Designing a nanobody against ribonuclease 3

The target was bacterial ribonuclease 3: MSSQEGVYIQLLVQEEKNVLNAISFLKLPGCIGKDTLFVALVHKSYAYENSGENRKLISNERLEFLGDAVLELVISEFLFNNYDLTEGEMSKARAVIGSETILSKVAQNIGLNNFLFLGKGEEMQGGRKKSSILSDALEALFAAIYLCCGYEKVKEYIINNMKEYIEDAVEGNLFLDYKTKLQEITQDYAKKLPEYILLNVSGPPHSRKYKVAVKLEDKILGIGEGFSKKFAEQLAAKAACEKIIEDKKEGKERNFKNGQSKKD

The starting nanobody, numbered sequentially like the target: QVKLEESGGGLVQAGGSLRLSCAASGSTRGGYRLGWFRQAPGKEREFVADIRWLSQTTYYADSVKGRFTIYRDNYKNTVYLQMNSLKPEDTAVYYCNAFNRYRDLEYWGQGTQVTVSS

Here is the predicted structure of the unmutated complex.
């Protein structure tokens, strides 16, 4: 049993059916507990709408908290044992691997979004595709596997479902902190720091969208949009990095390496 | 630090098969793609195939897709190139390659001759 202090609830027929389907579809270990998995699949909007005096649902928020730590340990141990990386390099790769962006992609790839319990309002707002909801649910799922099956089982599950992203992060194909990367690039070639400008805030109060530009001396290098100012800045920096990389591909950095450029 | 030794080259008739092997010594656990390039006389060295360490995702040059298969045994630290339906145009020196993109490190074997007679 997953809860030692809460009121035990009996799953509704449709809830149990969904949980059993999830076990098979997500290829979860047989040791997984239905009650713990149910909690991992419950977004707070569902728990709020479906709780009352005789039924108290717990959302996946505490499992997500634990799952974040489990994921970090698994990735840290894996990088330490299998790659010749410095601490700084391991920290950067781990941050990318555990990012909301990557976790939401993994969640979609395994089909986790199909089994989430969302409130009616959240469902209508497209919550089943929201990166934050998917990322949080994936971490909660890892916690559920860890609690029910132990460290080695969750490690196996994480590595098997994330191995391409782990490799991409280690090879430098993924960047988490594009703001830092852009700063490094612009200091290298221009000896200047980029500046971020909020261009627009749009949308209703409960679903605002932020539009941000990044500039170097008055030239706009990139524009990004996101559901927070911080995330929009990262996307603006990403666009700027990609543009600068494209401009460099005109023939400067890759032409001479091993005679095996793509211009062959 | 990484040393690559190719084997399995030789003379084979067109339409035949050959398997190349490349044993890597030194640590190539993570971060290294292992693969094959080839160089025909008078031509530039060209990519043939490579394979990633963890996912074992494979990549092939268009000229060999469907005929060549690359696979790797991480326990033996060895990469193999199964070459089927060989053509005279496959005649070349085949070089094993280990590439770590993150470190920008690259190592080459000495090469093994493959000759496909018509």

All structures and outcomes here were computed, and no affinity was measured.

Round 1 made R52L+L54K+R103Q. In the binder's CDR2, R52 had formed salt bridges with the target's E167, D168 and E171, while L54 lay against target F78, K163, I166 and E167. In CDR3, R103 had paired with target E89. The variant was predicted to bind much worse, and the model could not place it reliably. Removing arginines from acidic partners and putting a charge into a partly hydrophobic site were both plausible causes.

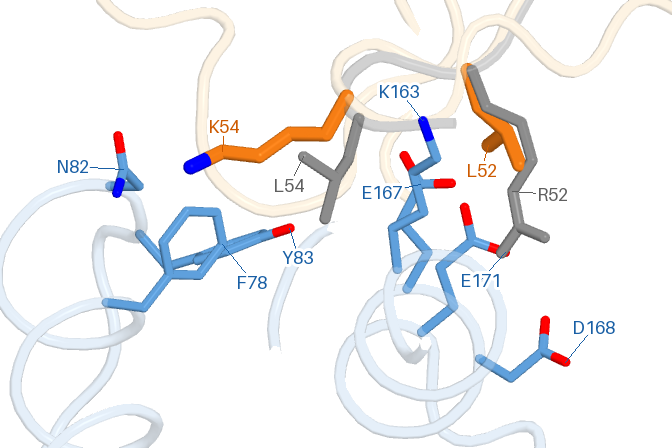
L54K and R52L on the earlier pose near target F78, E167, D168 and E171, with old side chains gray, new ones orange and target residues blue. Only one of the repeated predictions is pictured each time, with dashes for its possible hydrogen bonds; the text counts only contacts that most of the models share.

Round 2 applied R52E+R101L to the starting design, replacing the arginine at the acidic cluster and a CDR3 arginine that hydrogen-bonded to target N173. Predicted affinity fell steeply, and no dependable binding mode emerged. A glutamate facing carboxylates would probably be repelled, although R101L may have contributed.

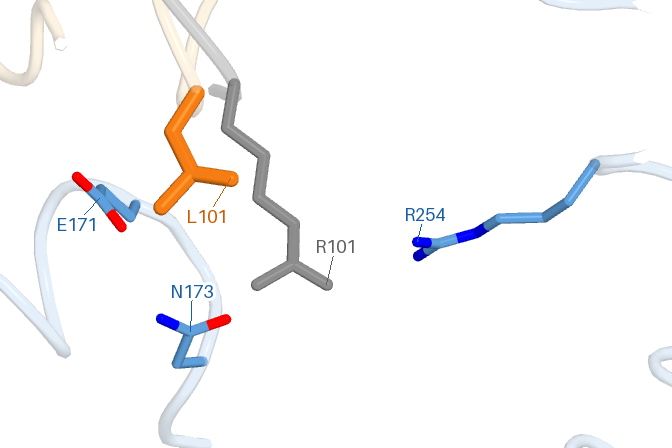
R101L on the earlier pose, with target E171, N173 and R254.

Round 3 tried S55T. This CDR2 serine had touched target K163 and E164 and hydrogen-bonded to E167. The substitution was predicted to be neutral, so the starting design remained the running best. The pose shifted, but threonine made the same contacts, presumably because it keeps the hydroxyl and adds only a methyl group.

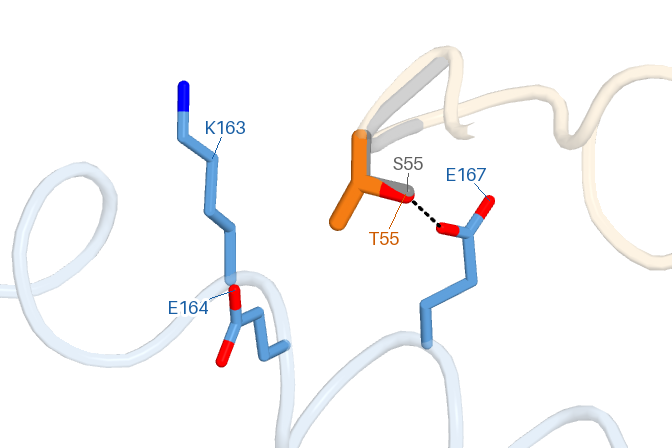
S55T in the new pose, with target K163, E164 and E167.

Round 4 combined G31N+Y102R. G31 in CDR1 had only grazed target Y83, and Y102 in CDR3 had rested against target L85, V170 and E171. The pair was predicted to be advantageous and became the running best. In a shifted pose, N31 lay along target Y83 and D84 and hydrogen-bonded to the D84 backbone. R102 stayed against L85 and E171, gained a salt bridge with E89, and bonded to the backbone of A169 and V170. Elsewhere, binder R101 gained a salt bridge with target E171, while binder R103 lost a hydrogen bond to the D84 backbone. Both new side chains offered hydrogen-bond donors to an oxygen-rich surface, so either could explain the gain.

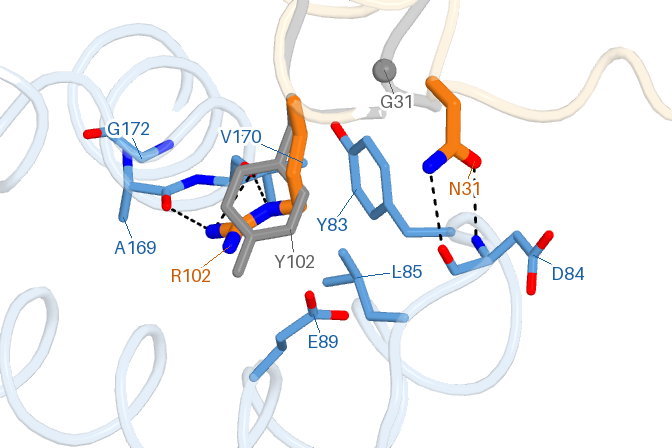
Y102R and G31N in the new pose, with target Y83, D84, L85, E89, A169 and V170.

Round 5 added S55T+N97H+R101V to that design. Binder S55 had contacted target K163 and E167, N97 in CDR3 had no lasting target contact, and R101 had its salt bridge with target E171. Predicted affinity rose, and all three substitutions were carried forward. T55 kept the hydrogen bonds and lay against K163, E164 and E167, H97 made no regular contact, and V101 touched E171 without pairing charges. The salt bridge from position 101 therefore seemed dispensable. Since S55T alone had been neutral in an earlier background, the source of the gain was unclear.

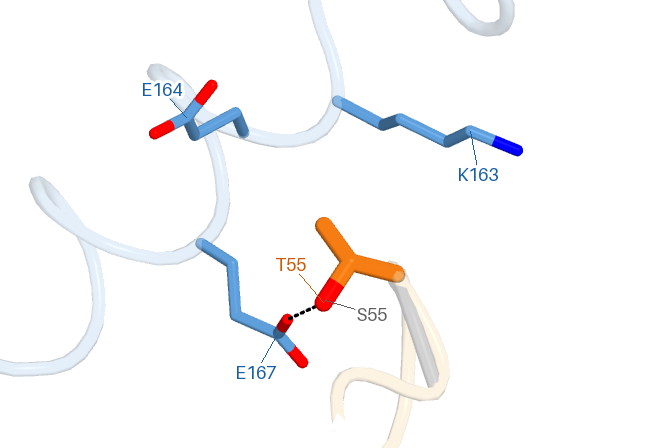
S55T in the new pose, beside target K163, E164 and E167.

Round 6 tested R29M+L54P+V101G. R29 in CDR1 had hydrogen-bonded to the backbone of target F80 and N81 and stretched along N82, Y83 and D84. Binder L54 had occupied its site by target F78 and I166, with a backbone hydrogen bond to E167, and V101 had touched target E171. By the model, this variant was far less likely to bind, and its placement was uncertain. Methionine lacks arginine's donors, proline has no backbone NH, and glycine has no side chain, so each could have cost a contact.

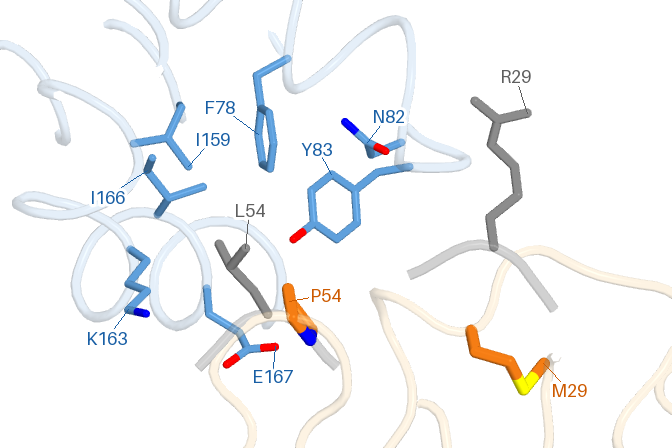
L54P and R29M on the earlier pose, with target F78, N82, Y83, I166 and E167.

Round 7 introduced T55H+F99T+E106K. Binder T55 had been hydrogen-bonded to target E167, whereas F99 and E106 in CDR3 had no persistent partners. The set was predicted to be severely damaging and yielded no trustworthy complex. Histidine may have been too bulky for a site that accepted serine and threonine, but the CDR3 changes could also have mattered.

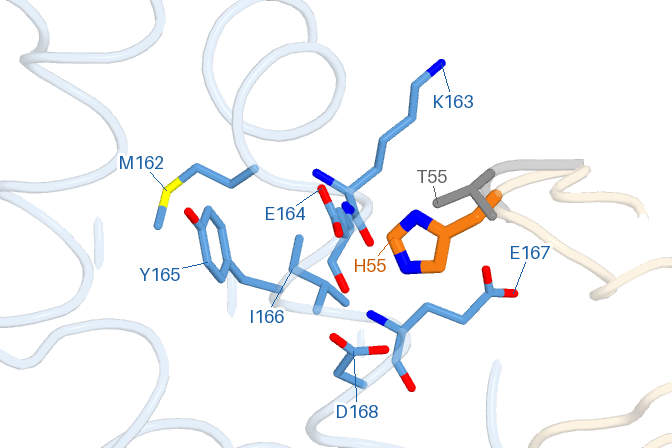
T55H on the earlier pose, with target residues M162 through D168.

Round 8 changed only L54I, at the binder leucine nestled among target F78, K163, I166 and E167. The substitution was predicted to be strongly deleterious. The pose moved, and I54 met F78, N82 and Y83, leaving K163, I166 and E167 behind. Binder W53 lost its packing against target F78 and Y83, and binder R102 no longer lay against target E89. Isoleucine is as large as leucine and similarly hydrophobic, but branches at the beta carbon, so this site probably selected for shape.

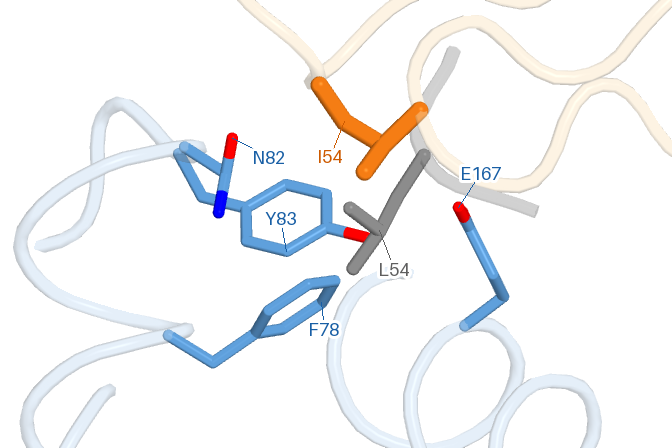
L54I in the new pose, with target F78, N82, Y83 and E167.

Round 9 made N31M+T55K+R102W. Binder N31 had bonded to the backbone of target D84, T55 to target E167, and R102 to target E89 and the backbone of A169 and V170. Predicted affinity dropped sharply, with no reliable structure to inspect. Methionine and tryptophan could hardly reproduce those polar networks, and lysine may have been too long for position 55 despite the nearby acids.

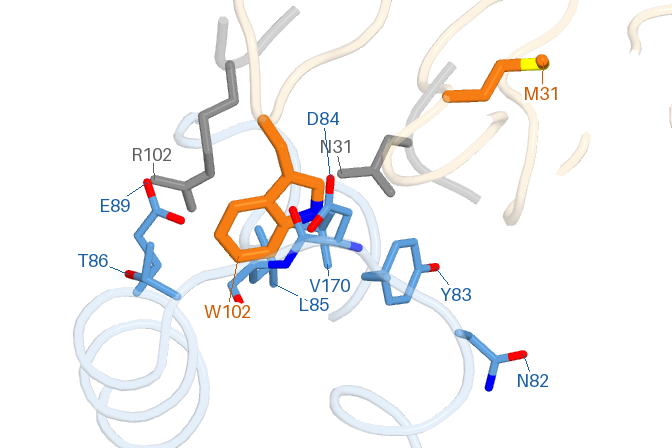
R102W and N31M on the earlier pose, with target Y83, D84, L85, E89 and V170.

Round 10 tried N31H+R33I+E106T. In CDR1, N31 had lain against target Y83 and D84, and R33 had formed a salt bridge with target E171. Binder E106 still had no regular partner. The variant was predicted to bind far worse, and the model did not settle on a pose. Isoleucine could not maintain the salt bridge, and histidine might have fitted the target loop poorly, though neither was tested alone.

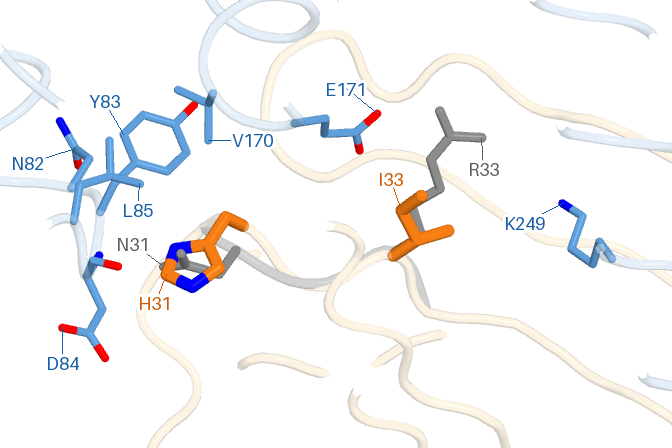
N31H and R33I on the earlier pose, with target Y83, D84, E171 and K249.

Round 11 paired Q56K+F99I, in CDR2 and CDR3 respectively, where neither original residue had touched the target consistently. The combination was predicted to be highly damaging. K56 found no partner either, and I99 only brushed target K252. The contacts did not explain so large a loss.

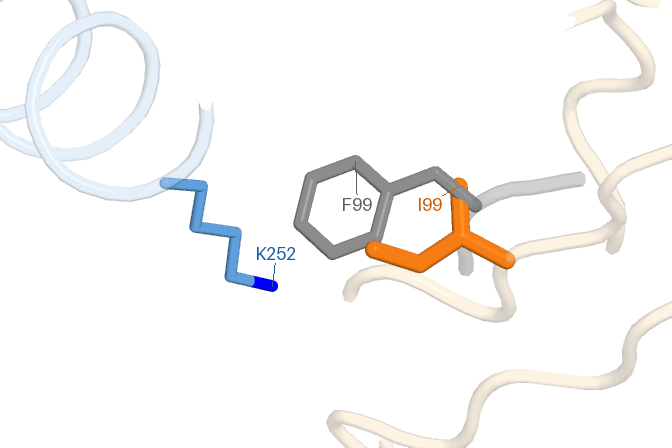
F99I with target K252.

Round 12 tested E106Q, removing the charge of a CDR3 glutamate that had no stable target contact. The variant was predicted to bind better and became the running best. Q106 itself made only glancing contact with target K248, K249 and E253. The pose shifted, however, bringing the binder's framework residue F37 against target K249 and binder F99 against K248 and K249. Neutralizing position 106 may have eased the approach to this second patch, perhaps by relieving repulsion from E253. The benefit appeared indirect, and it was specific to glutamine as far as these rounds could show.

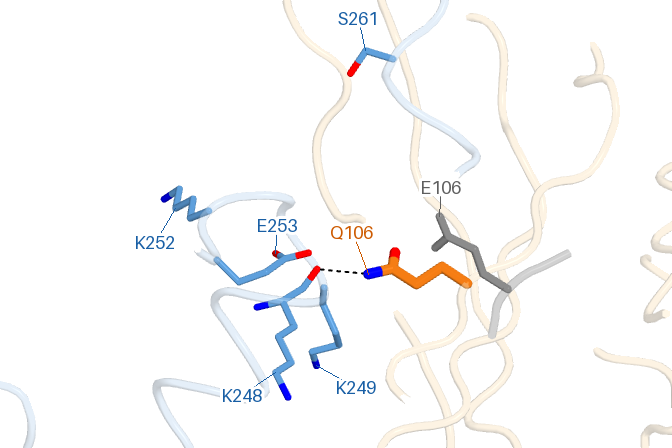
E106Q with target K248, K249, K252, E253 and S261.

Round 13 applied R29K+R102N+Q106P to the new running best. Binder R29 had run along target N81 to D84, R102 had its salt bridge with target E89, and Q106 sat lightly against the second patch. The model made binding much less likely. K29 preserved the arginine's contacts, but N102 kept only L85 and the V170 backbone. In the altered pose, binder P106 met target F227 and binder D104 met target F231, while binder F37 and D50 lost their contacts with target K249. Losing the E89 salt bridge and disturbing the second patch were the likeliest explanations.

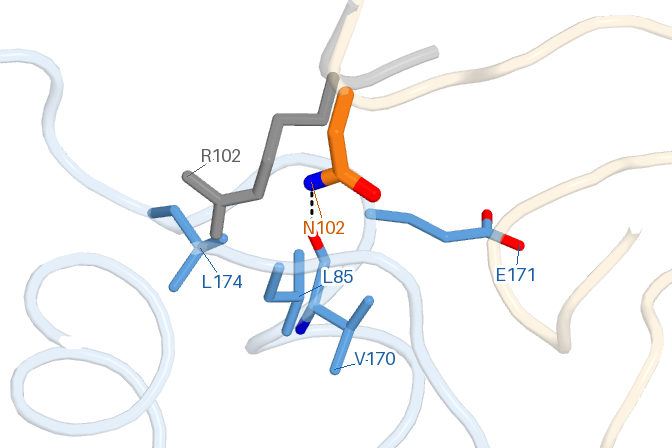
R102N in the new pose, with target L85, V170, E171 and L174.

Round 14 combined R52T+L54V, at the binder arginine bridging target E167, D168 and E171 and the leucine beside target F78 and I166. The pair was predicted to be strongly deleterious. T52 touched E167 but made no salt bridges, and V54 ended up against F78, N82 and Y83, just as isoleucine had. The shifted binder also lost its contacts with target K249. This was consistent with a need for charge at position 52 and with a poor fit of beta-branched residues at 54.

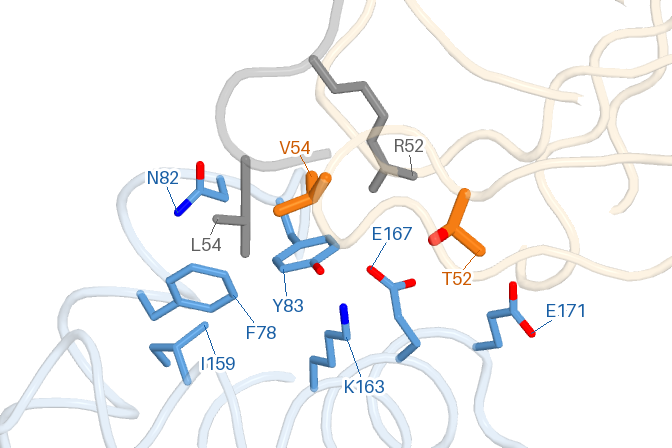
L54V and R52T with target F78, N82, Y83, E167 and E171.

Round 15 made R52K, keeping a positive charge on the binder residue that paired with target E167, D168 and E171. Predicted affinity fell a long way. K52 still touched E167 but formed a salt bridge only with D168, and the pose moved, separating binder F37 and D50 from target K249. Charge alone was apparently insufficient. Arginine's broad guanidinium group can probably engage neighbouring carboxylates together in a way that lysine's amine cannot.

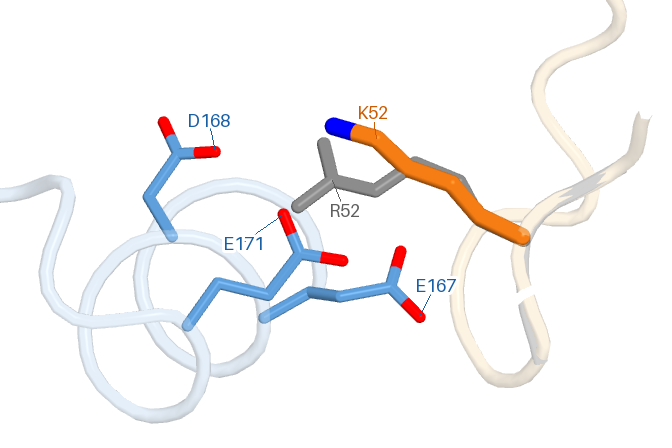
R52K with target E167, D168 and E171.

The best design overall came from round 12 and carried G31N+S55T+N97H+R101V+Y102R+E106Q. It had a confidently modelled interface and was predicted to bind far better than the starting nanobody.

Its sequence was: QVKLEESGGGLVQAGGSLRLSCAASGSTRGNYRLGWFRQAPGKEREFVADIRWLTQTTYYADSVKGRFTIYRDNYKNTVYLQMNSLKPEDTAVYYCHAFNVRRDLQYWGQGTQVTVSS

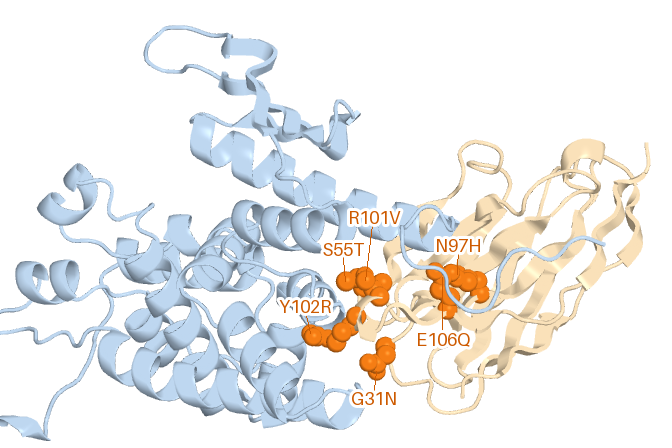
The whole final complex, with the target pale blue, the binder pale orange and side chains that differ from the start as orange spheres.

The predictions favored a binder anchored through CDR2, with arginine at 52 facing the target's acidic E167, D168 and E171, and leucine at 54 fitting beside target F78 and I166. These preferences had the clearest support, because even lysine at 52 or isoleucine at 54 was predicted to be very damaging alone. Binder W53 lay against target F78 and Y83 but was never varied, and position 55 accepted a small hydroxyl side chain, serine or threonine, next to target E167.

Around that core, the favored design placed R29 and N31 along the target's N81 to D84 stretch, R33 at target E171, and R102 and R103 at target E89, although evidence for these came only from combined substitutions. Position 101 did not need a charge. Neutral glutamine was preferred to glutamate at 106, where it accompanied contact of binder F37 and F99 with the target's K248 and K249 patch. The predictions argued against stripping arginines from positions 52 and 102, beta-branching at 54 and, less certainly, bulk at 55 or replacing F99.